# Mutating a minibinder against RecX

The target was the regulatory protein RecX from Bacteroidota.

Target sequence: MAFKREPIHDLKQAGLVARKYCDYQERCHSEVLKRLRDMGLGQAACDSLLGELIIEGYLSESRFALAYASGKCRIKHWGPYKITHALRQKHVDEGCITEALKPLMDEAFPEALQALMTRRLARIPSSESSSERKNNVWKYANTYGYAGDDIARTWALLKGG

Starting binder sequence: MPELSPAYRIALERSLARFRAAGDPEGFRRAVMSNPDLRRKPLPFDGFSDEEIEAILDELMAE

All structures and binding effects described here were computed, not measured.

## Trial 1: p.Asn35Leu and p.Leu43Gln

Together, p.Asn35Leu and p.Leu43Gln were predicted to weaken binding relative to the starting binder, the first baseline. In the binder's loop, Asn35 had hydrogen-bonded to the backbone of target Ile54; leucine could only pack against Ile54 and Ile55. In helix 3, Gln43 kept leucine's contact with target Ile54 but traded His29 for a hydrogen bond to the Gly51 backbone. Neither mutation could be blamed alone.

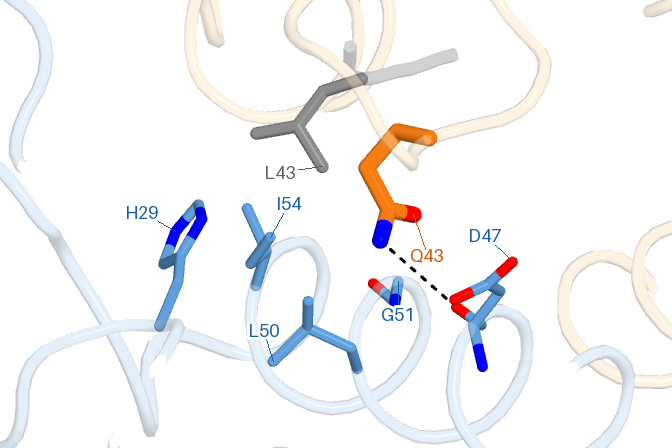
The p.Leu43Gln site near target His29, Gly51 and Ile54, with the old side chain gray, the new one orange and target residues blue. Each close-up shows one of several predicted models, with close polar atoms joined by dashes; the text counts only contacts that most of the models share.

## Trial 2: p.Asn35Trp

On its own, p.Asn35Trp weakened predicted binding. The large indole could not be placed reliably, so its contacts were unknown. It plausibly fitted poorly where the small amide had bonded to the backbone of target Ile54.

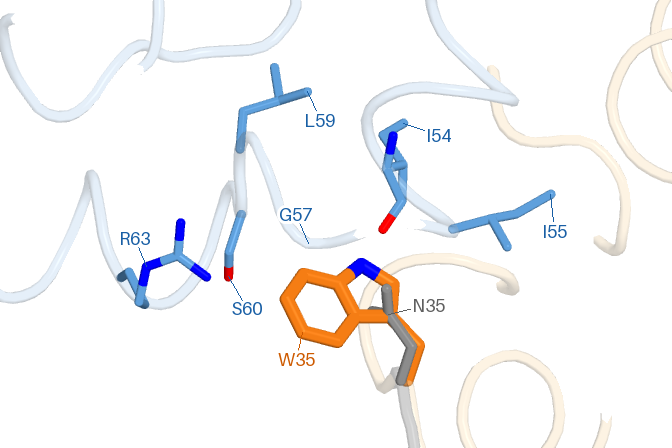
The p.Asn35Trp site near target Ile54, Ile55 and Ser60.

## Trial 3: p.Arg14Gln

The helix 1 mutation p.Arg14Gln left predicted binding about the same and was not kept. Both side chains lay against target Glu52, suggesting that this contact did not need a positive charge in this baseline.

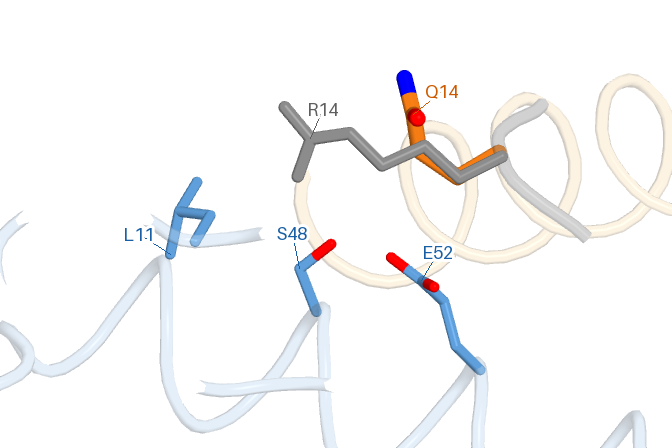
The p.Arg14Gln site with target Leu11, Ser48 and Glu52.

## Trial 4: p.Asn35Val

The loop mutation p.Asn35Val was predicted to weaken binding. Valine's placement was uncertain, but its side chain could not have replaced the hydrogen bond to target Ile54. With small and large hydrophobic residues both faring poorly, the missing amide seemed a likelier cause than size.

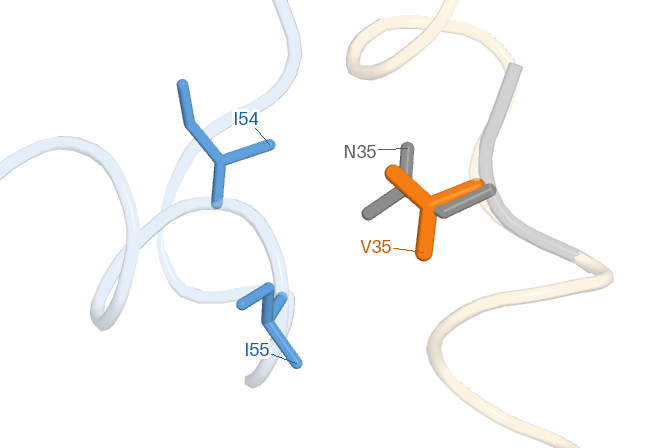
The p.Asn35Val site beside target Ile54 and Ile55.

## Trial 5: p.Asn35Ile and p.Asp37His

Combining p.Asn35Ile with p.Asp37His weakened predicted binding greatly. Binder Asp37 had hydrogen-bonded to target Ser60, Ser62 and the Glu61 backbone, while binder Asn35 held the backbone of target Ile54. Neither replacement had a dependable modelled position. Removing both polar anchors may have unseated the loop, though their effects could not be separated.

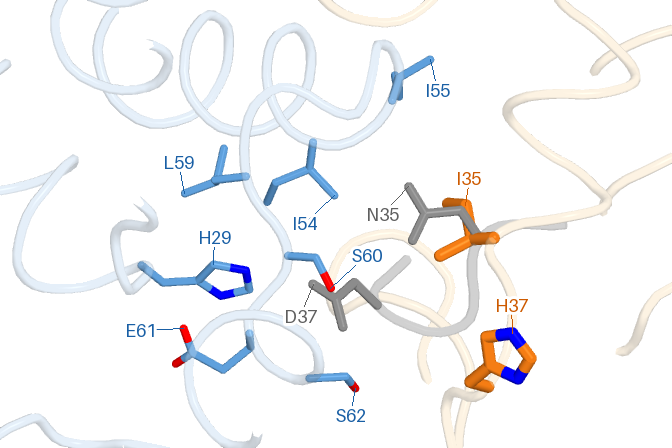
The p.Asn35Ile and p.Asp37His variant laid onto the baseline pose, near target Ile54, Ser60, Glu61 and Ser62.

## Trial 6: p.Pro44Met

In helix 3, p.Pro44Met was predicted to strengthen binding, and it entered the baseline. Proline had made no lasting contact with the target, whereas methionine reached Gly51 and Ile55. Glycine leaves room on a helix surface, and a flexible hydrophobic chain probably suited that space beside the isoleucine. The gain came even though binder Tyr8 lost its own contact with target Gly51.

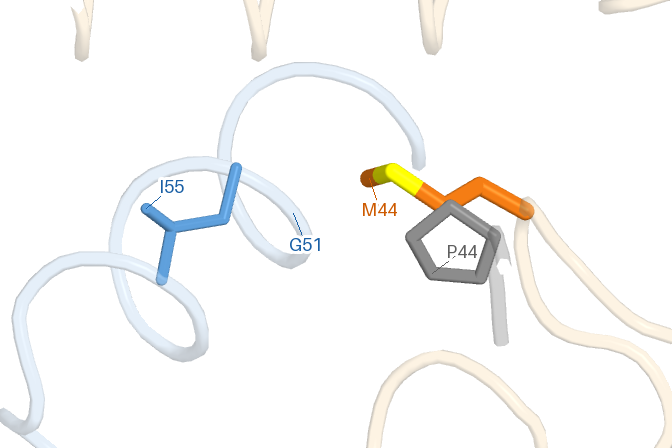
The p.Pro44Met site with target Gly51 and Ile55.

## Trial 7: p.Phe28His and p.Val32Gly

The helix 2 pair p.Phe28His and p.Val32Gly was predicted to weaken binding sharply. Binder Phe28 had rested against target Ile55, which binder Val32 only grazed, and neither new residue could be located with confidence. A more polar ring and a missing side chain may have eroded hydrophobic packing, and glycine may also have destabilized the helix.

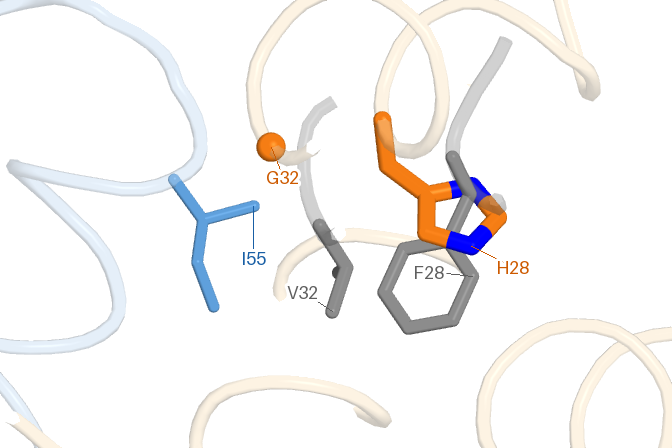
The p.Phe28His and p.Val32Gly sites near target Ile55.

## Trial 8: p.Arg40Tyr

Predicted binding was essentially unchanged by p.Arg40Tyr in helix 3, so the baseline stood. Arginine had packed against target Asp93 and Cys96 and formed a salt bridge with Asp93. Tyrosine kept the packing without the charge, suggesting that the salt bridge added little.

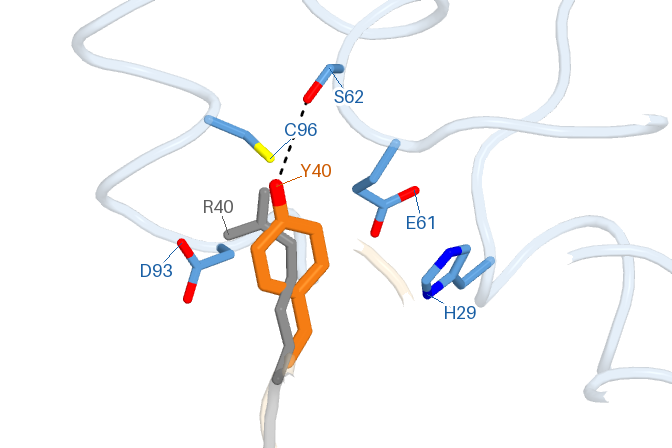
The p.Arg40Tyr site near target Asp93 and Cys96.

## Trial 9: p.Asp37Gly

Removing a loop side chain through p.Asp37Gly was predicted to weaken binding. In the current baseline, binder Asp37 hydrogen-bonded to target His29 and the Glu61 backbone. Glycine made no persistent contact, so the cost probably came from those lost bonds, perhaps along with a floppier loop.

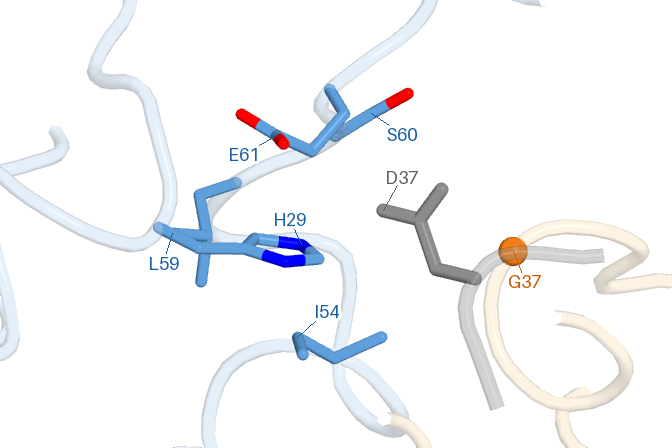
The p.Asp37Gly site near target His29, Ser60 and Glu61.

## Trial 10: p.Tyr8Leu and p.Ser15Arg

With p.Tyr8Leu and p.Ser15Arg in helix 1, predicted binding became much weaker. Binder Tyr8 had lain against target Asp47, and binder Ser15 had touched target Ile55 while hydrogen-bonding to Glu56. The new residues had no reliable placement. Arginine may have been too bulky for the serine's site, but losing the aromatic ring could also have mattered.

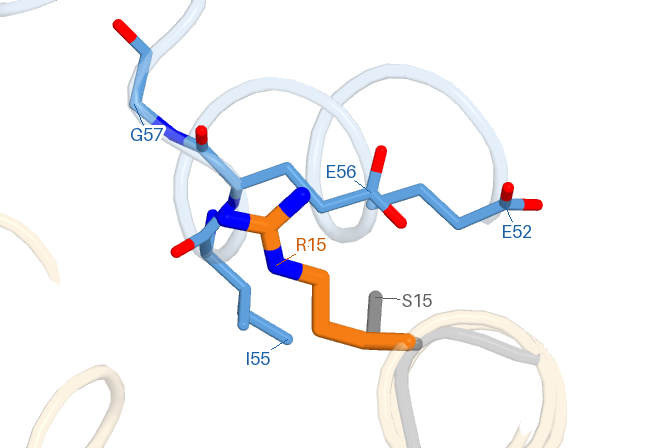
The p.Ser15Arg site, with the variant laid onto the baseline pose, near target Glu52, Ile55 and Glu56.

## Trial 11: p.Ser15Ile

The single mutation p.Ser15Ile was predicted to weaken binding severely. Isoleucine packed against target Glu52, Ile55 and Glu56, but serine's hydrogen bond to Glu56 disappeared, and binder Ala11 lost contact with target Glu52. A branched hydrocarbon beside these carboxylates was apparently a poor substitute for a small hydroxyl group, despite its broader packing.

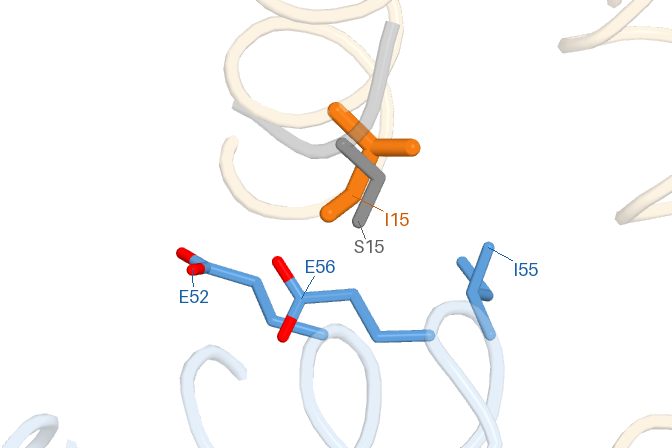
The p.Ser15Ile site with target Glu52, Ile55 and Glu56.

## Trial 12: p.Asp37Asn

The loop mutation p.Asp37Asn weakened computed binding. Asparagine hydrogen-bonded to target Ser60 and Ser62 in place of aspartate's partners, His29 and the Glu61 backbone. Because the two side chains are similar in shape, the result suggested that the carboxylate's charge or bonding pattern mattered.

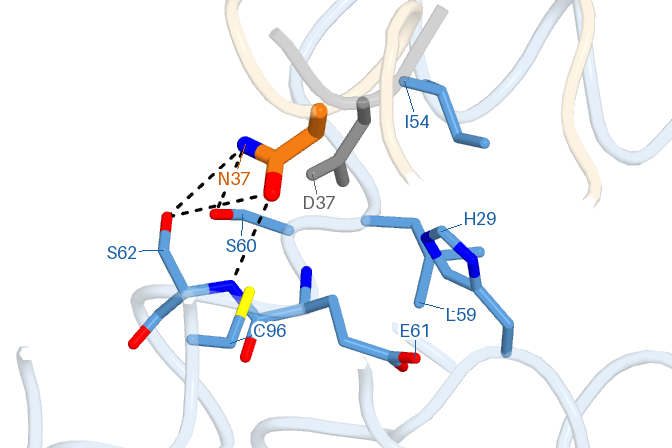
The p.Asp37Asn site near target His29, Ser60, Glu61 and Ser62.

## Trial 13: p.Arg18Lys and p.Arg40Leu

Pairing p.Arg18Lys with p.Arg40Leu was predicted to strengthen binding, and both joined Met44 in the baseline. In helix 1, Lys18 kept the salt bridge to target Glu56 and added another to Glu52, although it remained near the like charge of target Arg19. Binder Leu40 packed against target Glu61 and Asp93, giving up the Cys96 contact and the Asp93 salt bridge that had already looked dispensable. Better charge pairing was a plausible explanation, but neither mutation was tested alone.

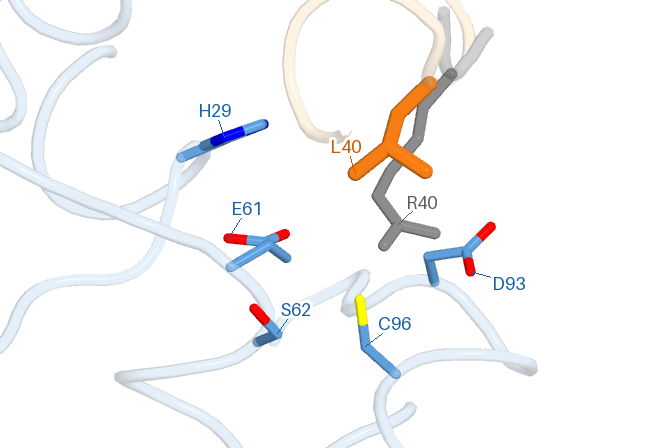
The p.Arg40Leu site near target Glu61, Asp93 and Cys96.

## Trial 14: p.Ala31Gly

In helix 2, p.Ala31Gly was predicted to weaken binding. Alanine had only brushed target Ile55, and glycine had no stable contact. So small a loss hardly explained the result; glycine's poor helix-forming tendency may have contributed.

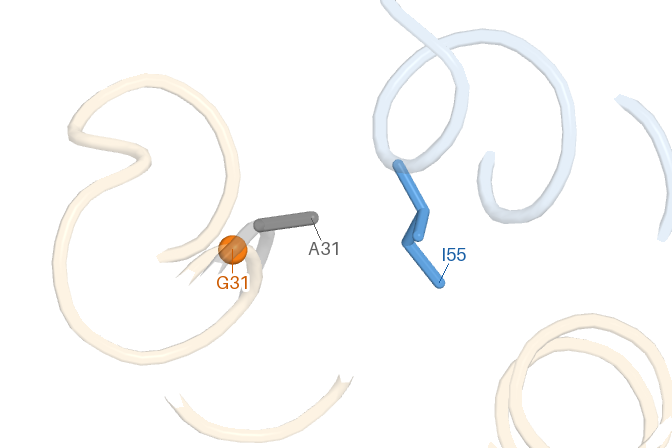
The p.Ala31Gly site beside target Ile55.

## Trial 15: p.Lys18Phe

Predicted binding weakened with p.Lys18Phe. The salt bridges to target Glu52 and Glu56 vanished, and the binder adopted a different pose, with its new ring against target His29, Asp47, Leu50 and Ile54. That packing belonged to a rearranged interface and apparently did not compensate for the lost charge pairing.

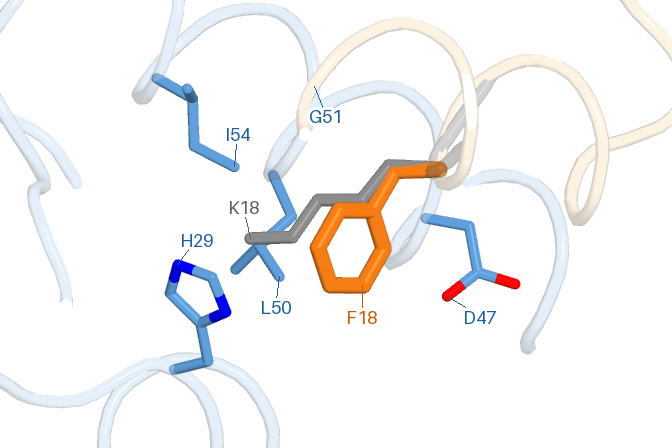
The p.Lys18Phe site, with the old binder laid onto the new pose, near target His29, Asp47, Leu50 and Ile54.

## Trial 16: p.Ala7Val and p.Arg14Lys

The helix 1 mutations p.Ala7Val and p.Arg14Lys were together predicted to weaken binding. Valine kept alanine's contacts with target Ala44 and Ser48 and added Asp47. Lysine still lay against target Glu52, without arginine's closeness to target Arg5. Elsewhere, however, binder Ala11 lost target Glu52 and binder Leu43 lost target His29, hinting that the pair had disturbed the wider fit.

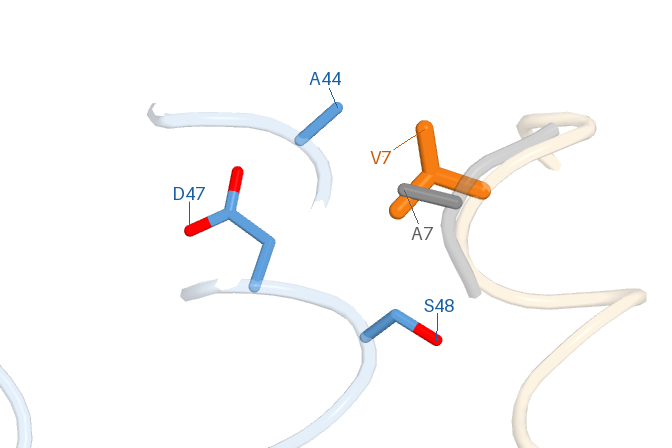
The p.Ala7Val site with target Ala44, Asp47 and Ser48.

## Trial 17: p.Arg39Ser

The helix 3 mutation p.Arg39Ser strengthened predicted binding and was carried into the baseline. Arginine had found no consistent partner, whereas serine hydrogen-bonded to target His29 and touched Asp93. Along helix 1, binder Ala7 gained target Asp47, binder Ile10 reached target Ser48, and binder Arg14 formed a salt bridge with target Glu52. In exchange, binder Asp37 and Leu38 released target His29 and Ile54, respectively. The shorter side chain may have let the whole binder settle more favorably.

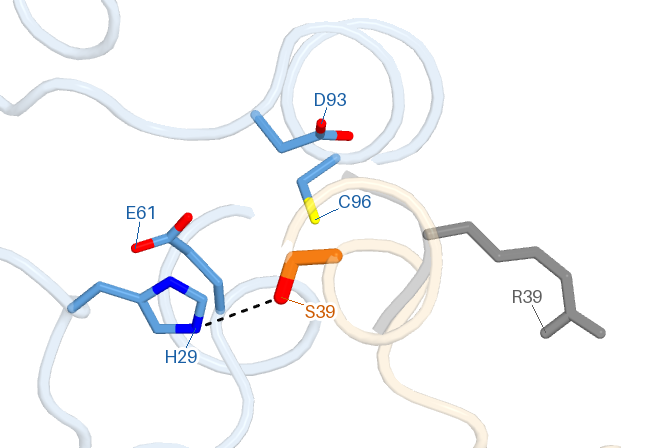
The p.Arg39Ser site, with the old binder laid onto the new pose, near target His29 and Asp93.

## Trial 18: p.Ala7Val

Made alone on the new baseline, p.Ala7Val was predicted to weaken binding greatly. Valine touched the same target residues as alanine: Ala44, Asp47 and Ser48. Yet binder Ile10 lost target Ser48, binder Ser39 lost target Asp93, and the backbone of binder Pro36 lost its hydrogen bond to target Ser62. As may have happened in trial 16, extra bulk at a close contact seemed to disturb distant parts of the interface.

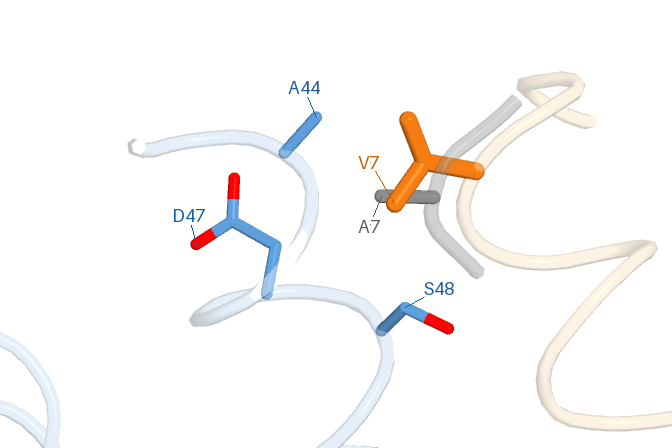
The p.Ala7Val site beside target Ala44, Asp47 and Ser48.

## The best design and what the predictions favored

The best design came from trial 17 and carried p.Arg18Lys, p.Arg39Ser, p.Arg40Leu and p.Pro44Met. It was predicted to bind far more strongly than the starting binder, with a confidently modelled interface.

Final binder sequence: MPELSPAYRIALERSLAKFRAAGDPEGFRRAVMSNPDLSLKPLMFDGFSDEEIEAILDELMAE

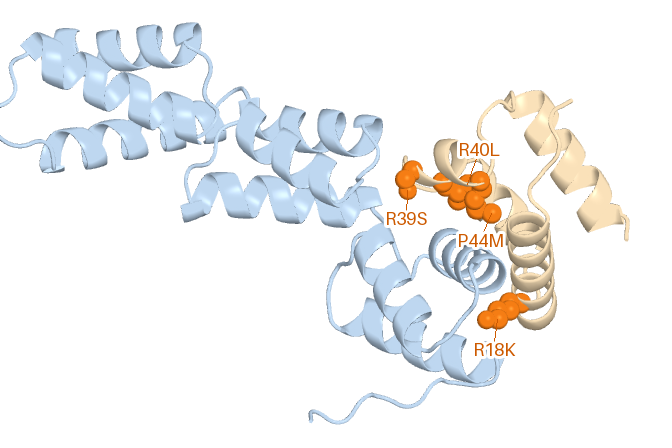
The whole final complex, with the target pale blue, the binder pale orange and side chains that differ from the start as orange spheres.

The predictions favored hydrophobic cover over target Gly51, Ile54 and Ile55, supplied by binder Leu12, Leu40 and Met44. Along binder helix 1, they favored small residues at close contacts, namely Ala7 and Ser15, and a positive side chain at position 18 facing target Glu52 and Glu56. Serine's size may have mattered more than its hydrogen bond to target Glu56, which was absent from the final model.

Binder Asn35, Asp37 and Ser39 supplied the preferred short polar side chains, bonding respectively to the target's Ile54 backbone, its Glu61 and Ser62 backbone, and His29. Binder positions 14 and 40 appeared more tolerant.

The predictions argued against added bulk at binder positions 7 and 15, hydrophobic replacements at 18 and 35, loss of the carboxylate at 37, and glycine in helix 2. Extra packing by one side chain was a poor guide to predicted binding when it came at the expense of the wider fit.